Researcher: Our nanobody covers a surface of the bacterial toxin RelG where a strand runs beside helices, with hydrophobic side chains bordered by charged ones.

Target sequence: MTWTVEFDDSAAKELRKLDRQAQQEILKYFRERIATNNDPRCFGKPLSQNLTGLWRYRVRDYRMICTIEDHRLVVLVLQVGHRKKIYK

Starting nanobody: QVQLVETGGGLVQPGGSLRLSCTASGYNSGSYAANWVRQAPGKGLEWLSGIDQLGNIRYYVDSVKGRFTISRDNAKNTLYLQMNSLQPDDTAVYFCARALSPFSPSPKGYWGQGTQVTVSS

Predicted structure:
């Protein structure tokens, strides 16, 4: 069973604002690591508190916040952002 | 010669379902992303959904999310759009387009002649 990755409209808008290299690296990451036959949780970190149920993935200085929908075998990307924005 | 041919359109009642197909020839479809686009009577083009080269990364605009599913079978050079819960405002000519990204149409993309979908009681 192969997982697929979907982008929410807000995450797609955020991704499009990044430079081309960053977009390509993030999409390559999802294609090679997440959209596979393996459990997508292996590469992610579960979030807690007010973000319980969500998962974070990392590509260099970028972070992607996702929900994992087991019934559809879909990782839904909800947010894409630079780590510096999260720090402040 | 690059060609894209859409099929599967027709007349359906509100709430109905259709599956559109887009068959590519003249190139290896698995080397390109692809999009579905529609044009309603008297309206401009509306980009609906995109899919990456291998079918693993997908995008939907909010108006069709949850109702439409994009997929592909690269062995058959074919792109699909499964449309469920159709409503009258989904009435349009539907086109498939070759693309460089699942998130934007190709600036010089190829697309077919389209297939008519009509949703009416």
């Amino acid at each position: 069973m192969t997982w697929t990755v979907e982008f929410d409209d807000s995450a797609a808008k955020e991704l499009r604002k990044l430079d081309r290299q960053a977009q390509q690296e993030i999409l390559k990451y999802f294609r090679e690591r997440i959209a596979t036959n393996n459990d997508p949780r292996c590469f992610g970190k579960p979030l807690s508190q007010n973000l319980t149920g969500l998962w974070r993935y990392r590509v260099r200085d970028y972070r992607m916040i996702c929900t994992i929908e087991d019934h559809r075998l879909v990782v839904l990307v909800l947010q894409v952002g630079h780590r510096k924005k999260i720090y402040k | 010669q690059v060609q894209l041919v859409e099929t599967g359109g027709g007349l359906v009642q509100p709430g109905g379902s259709l599956r559109l197909s887009c068959t590519a020839s003249g190139y290896n479809s698995g080397s390109y992303a692809a999009n579905w686009v529609r044009q309603a009577p008297g309206k401009g083009l509306e980009w609906l959904s995109g899919i990456d080269q291998l079918g693993n990364i997908r995008y939907y605009v909010d108006s069709v999310k949850g109702r439409f599913t994009i997929s592909r079978d690269n062995a058959k050079n074919t792109l699909y759009l499964q449309m469920n819960s159709l409503q009258p405002d989904d009435t349009a000519v539907y086109f498939c387009a070759r693309a460089l990204s699942p998130f934007s149409p190709s600036p010089k993309g190829y697309w077919g002649q389209g297939t008519q979908v009509t949703v009416s009681s």

How do they meet?

Modeller: Structures and binding effects here are all predictions, with no binder made or tested. Numbering is sequential along each chain, without an antibody scheme. In the binder's CDR2, Asn56 and Arg58 form backbone hydrogen bonds with target Val5 and Phe7, while Asp52 forms a salt bridge with target Arg31. Binder Ile57 and CDR3's Phe103 both rest against target Phe7 and Leu27.

Researcher: What does the first round's mutation, G55T in CDR2, do?

Modeller: It brings a large predicted loss. Binder Gly55 only grazes target Thr4, but with threonine no reliable binding arrangement emerges. The loop may need glycine's small size or backbone freedom. The starting design remains the baseline, our best so far.

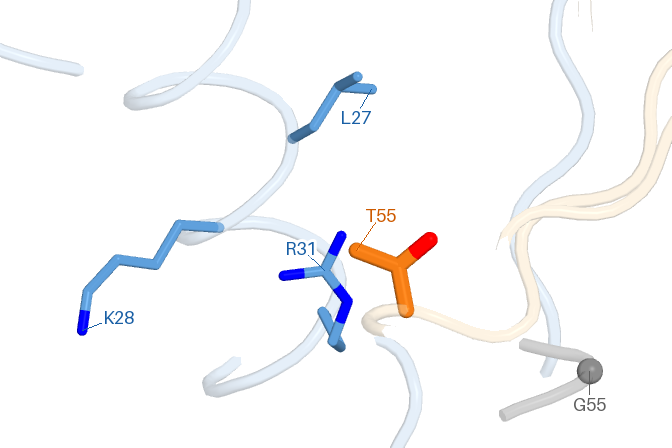
G55T overlaid on the earlier pose near target Leu27, Lys28 and Arg31, with the old side chain gray, the new orange and target residues blue. Each close-up shows one of several predicted models, with close polar atoms joined by dashes; a bond that most other predictions lack is treated as absent in the text.

Researcher: And G109D, in CDR3?

Modeller: Predicted binding is improved, making this the baseline. Neither residue keeps a steady hold on the target, so contacts don't explain the gain.

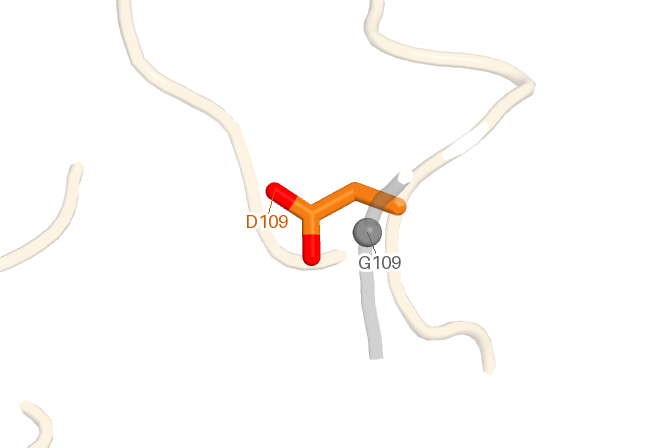
G109D, with no target residue close enough to draw.

Researcher: What about G55L?

Modeller: It is predicted to diminish binding sharply. Leucine reaches target Val5, Phe30 and Arg31, but the binder shifts. Despite new contacts elsewhere, its Asn56 loses the backbone bond to target Val5, and its Ile57 leaves target Leu27. Added bulk here seems to disturb the strand pairing.

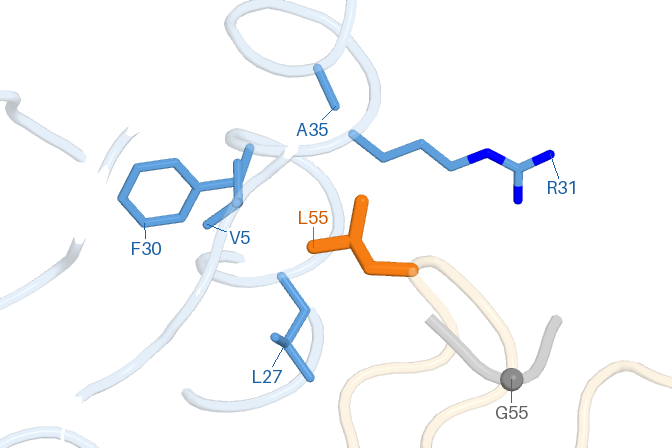
G55L, with the old binder overlaid on the new pose, near target Val5, Phe30 and Arg31.

Researcher: How does R58I/A99S fare?

Modeller: Predicted binding is essentially unchanged, so neither is kept. Binder Ile58 preserves the backbone bonds, which need no particular side chain, and adds contact with target Glu6. CDR3 position 99 has no lasting target contact either way.

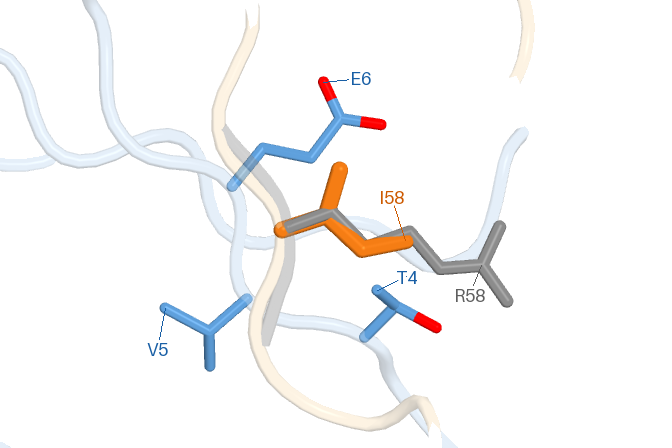
R58I beside target Thr4, Val5 and Glu6.

Researcher: What happens with I57K?

Modeller: It is far inferior by the score. Binder Ile57 lies against target Phe7 and Leu27, whereas the lysine variant cannot be placed with confidence. Burying a charge in that hydrophobic patch is probably too costly.

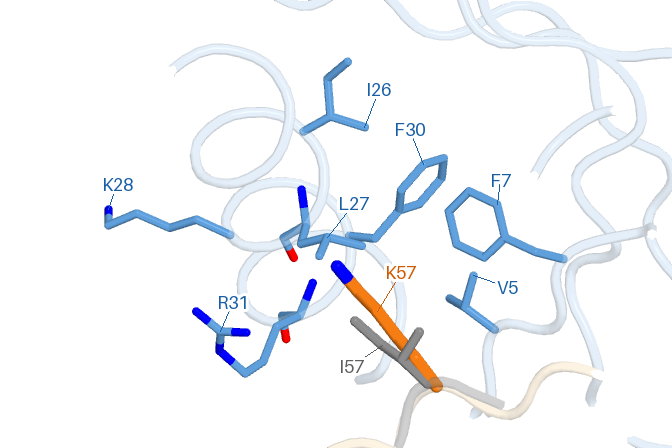
I57K overlaid on the earlier pose, near target Phe7, Leu27 and Arg31.

Researcher: And D52N/R58K?

Modeller: Predicted binding is reduced. Binder Lys58 keeps arginine's contacts, and Asn56 gains a hydrogen bond to the backbone of target Ala35. Binder residue 52 only brushes target Arg31 in both baseline and variant. Losing negative charge near that arginine may hurt, though this round cannot separate the mutations.

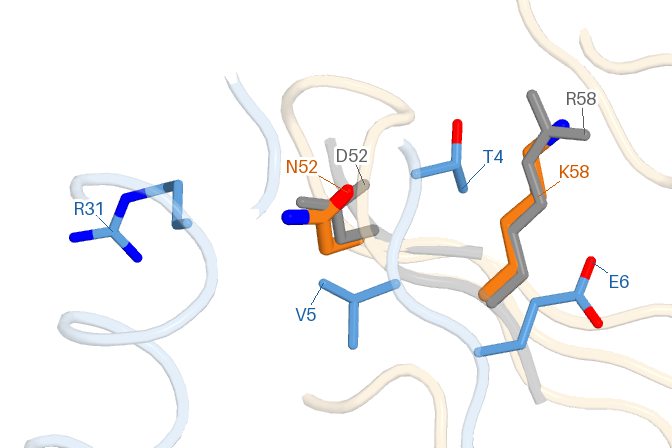
D52N/R58K with target Thr4, Val5, Glu6 and Arg31.

Researcher: What comes of R58S/Y59R?

Modeller: A large predicted loss, with no dependable placement of the binder. In the baseline, its Arg58 pairs with the target strand, while its Tyr59 hydrogen-bonds to target Asp9 and leans on Ala12. Either replacement could unsettle this stretch of CDR2.

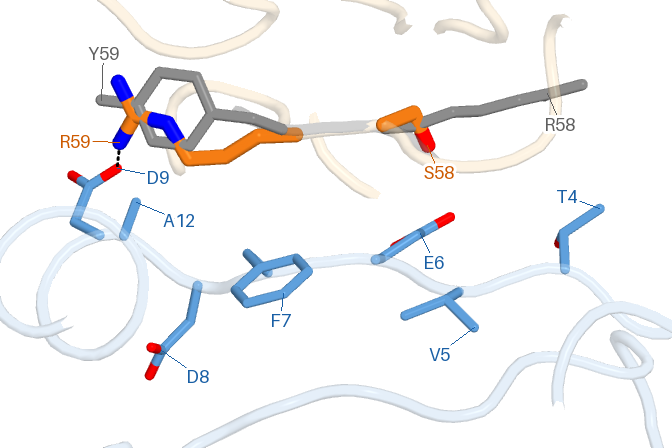
R58S/Y59R near target Val5, Phe7, Asp9 and Ala12.

Researcher: How about D52N/R58I?

Modeller: The pair is inferior by the score. The strand bonds persist and the bond to target Ala35 appears again, but binder Asn52 has no steady target contact. Since R58I is tolerated alongside A99S, suspicion falls on removing Asp52's charge from this baseline.

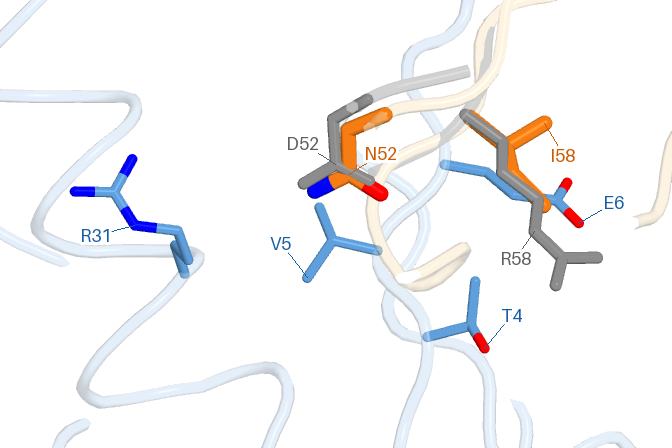
D52N/R58I with target Thr4, Val5, Glu6 and Arg31.

Researcher: What does P102L/P105Y do in CDR3?

Modeller: It is predicted to boost binding, and both join the baseline. Neither proline steadily contacts the target, nor does Tyr105, but binder Leu102 meets target Leu27, and binder Ile57 adds contact with target Val5. Broader hydrophobic coverage is a plausible cause, though replacing prolines may also relax the loop.

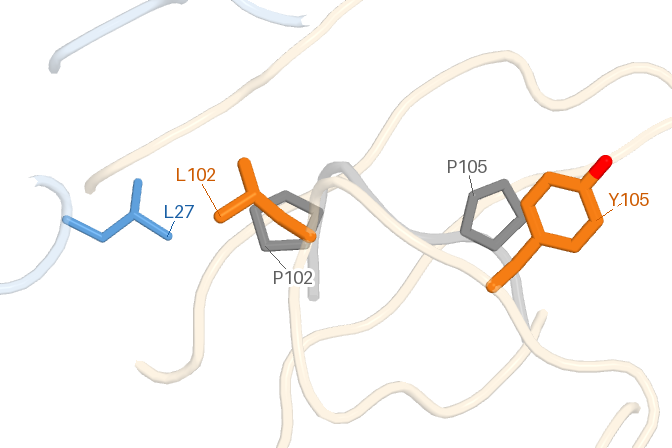
P102L/P105Y with target Leu27.

Researcher: And L102F/F103I?

Modeller: Predicted binding stays about level, and the baseline stands. Binder Ile103 holds target Leu15 and Arg16 but gives up Phe7, Ala12 and Leu27, and binder Ile57 also loses Leu27. The new Phe102 covers target Phe7 and Leu27, so the relocated ring may compensate.

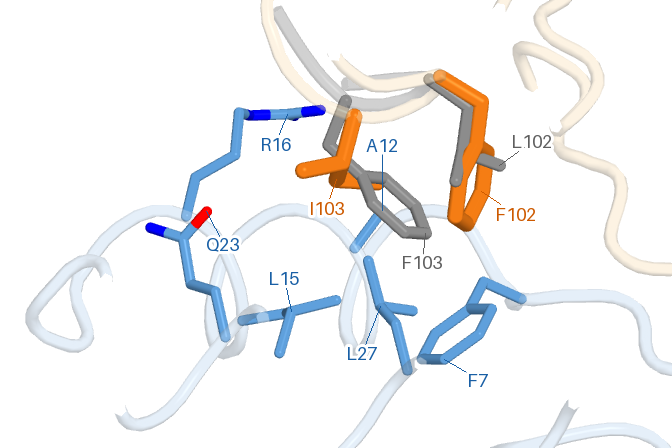
L102F/F103I among target Phe7, Leu15, Arg16 and Leu27.

Researcher: What about L54D/S104D?

Modeller: That gives a predicted gain, and both are carried forward. In CDR3, Asp104 forms a salt bridge with target Arg20, where serine has no stable partner. In CDR2, Asp54 only skims target Arg31, as leucine does. The bridge is the likelier contributor, although the mutations arrive together.

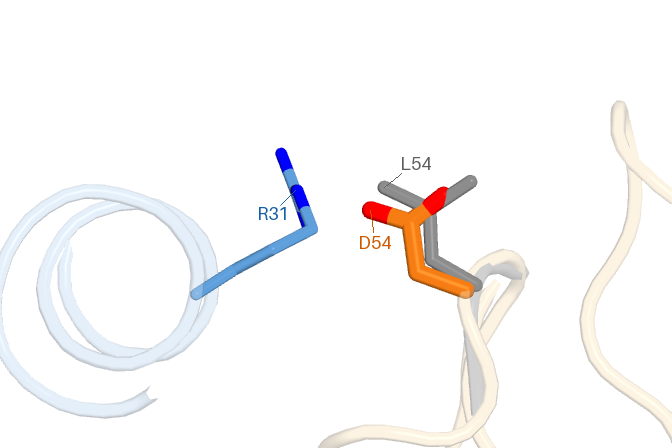
L54D near target Arg31.

Researcher: How does D104Q compare?

Modeller: Predicted binding is reduced. Neutral glutamine loses the bridge to target Arg20 and scarcely reaches target Arg16, supporting the idea that negative charge matters here.

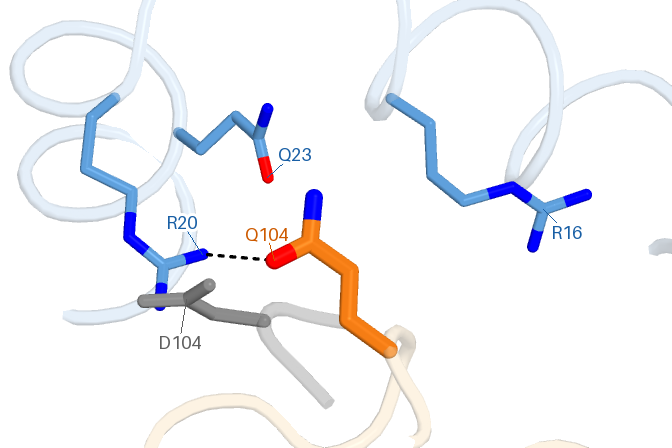
D104Q, with the old binder overlaid on the new pose, near target Arg16, Arg20 and Gln23.

Researcher: And F103W?

Modeller: It is predicted to diminish binding greatly. Tryptophan touches the same residues as phenylalanine, target Phe7, Ala12, Leu15, Arg16 and Leu27. However, a backbone hydrogen bond to Arg16 disappears, as does binder Asp104's salt bridge. The larger ring may push the loop out of position.

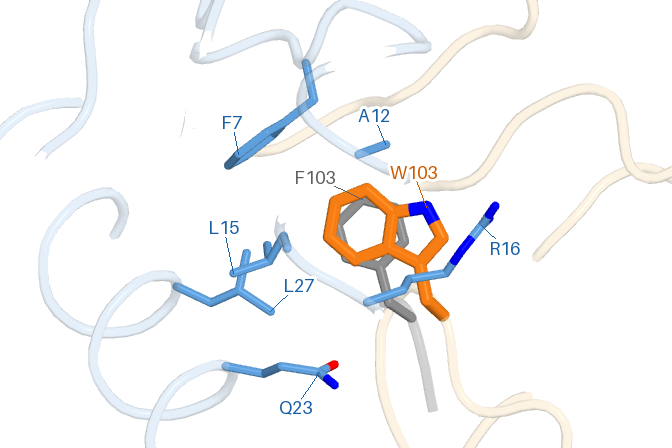
F103W among target Phe7, Ala12, Leu15, Arg16 and Leu27.

Researcher: What does F103E give?

Modeller: Another large predicted loss. Glutamate contacts target Gln23 and Leu27, abandoning the rest of phenylalanine's site, and binder Tyr59 stops resting against target Asp9. A carboxylate presumably suits this greasy surface poorly.

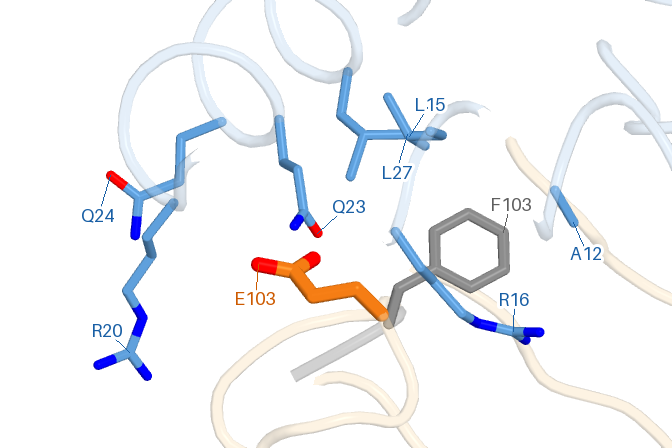
F103E near target Leu15, Arg16, Gln23 and Leu27.

Researcher: How about L100Y, also in CDR3?

Modeller: It is roughly equal by the score, so leucine stays. Binder Leu100 has only a glancing contact with target Arg20, and tyrosine makes none that lasts, suggesting a peripheral position.

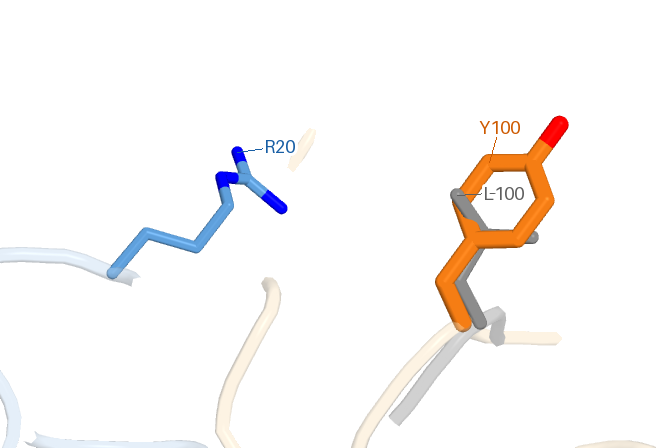
L100Y near target Arg20.

Researcher: And D52N alone?

Modeller: It is superior by the score and enters the baseline. Binder residue 52 still only brushes target Arg31, but binder Asp54 now forms a salt bridge with that arginine, and binder Asn56 bonds to the backbone of target Ala35. The earlier rounds with D52N lack Asp54 and also alter position 58. Perhaps one acid near Arg31 is useful, while two close together repel each other.

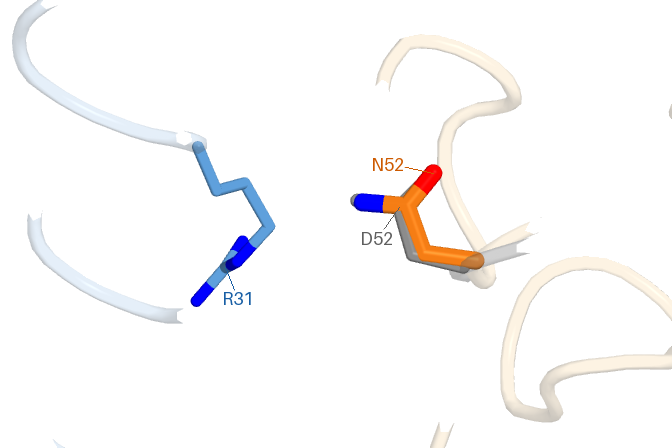
D52N near target Arg31.

Researcher: Which design is best overall?

Modeller: The one carrying D52N/L54D/P102L/S104D/P105Y/G109D, a large predicted gain over the start, with a confidently modelled interface.

Its sequence: QVQLVETGGGLVQPGGSLRLSCTASGYNSGSYAANWVRQAPGKGLEWLSGINQDGNIRYYVDSVKGRFTISRDNAKNTLYLQMNSLQPDDTAVYFCARALSLFDYSPKDYWGQGTQVTVSS

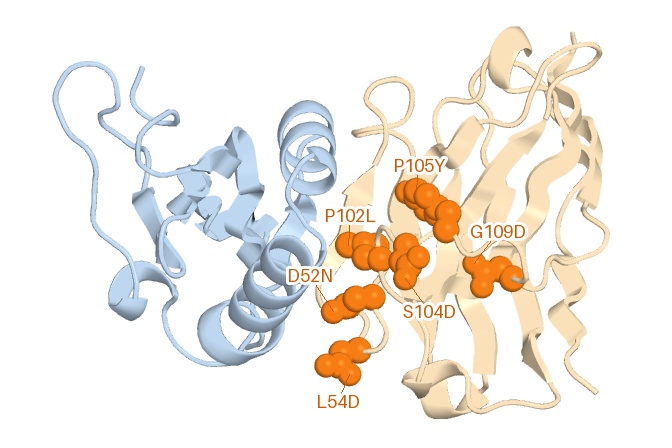
The final complex, with the target pale blue, the binder pale orange and side chains that differ from the start as orange spheres.

Researcher: So what does this target want from a binder?

Modeller: The predictions favor backbone pairing between binder residues 56 and 58 and the target strand, with glycine at 55 and Tyr59 reaching target Asp9. They favor hydrophobic side chains at binder positions 57, 102 and 103, covering the patch around target Phe7, Leu15 and Leu27. At the rim, they favor acids facing arginines: binder Asp104 for target Arg20, and binder Asp54, with neutral Asn52 nearby, for target Arg31. They argue against bulk at binder position 55, charge at 57 or 103, tryptophan at 103, and, more tentatively, leaving target Arg31 without an acidic neighbor.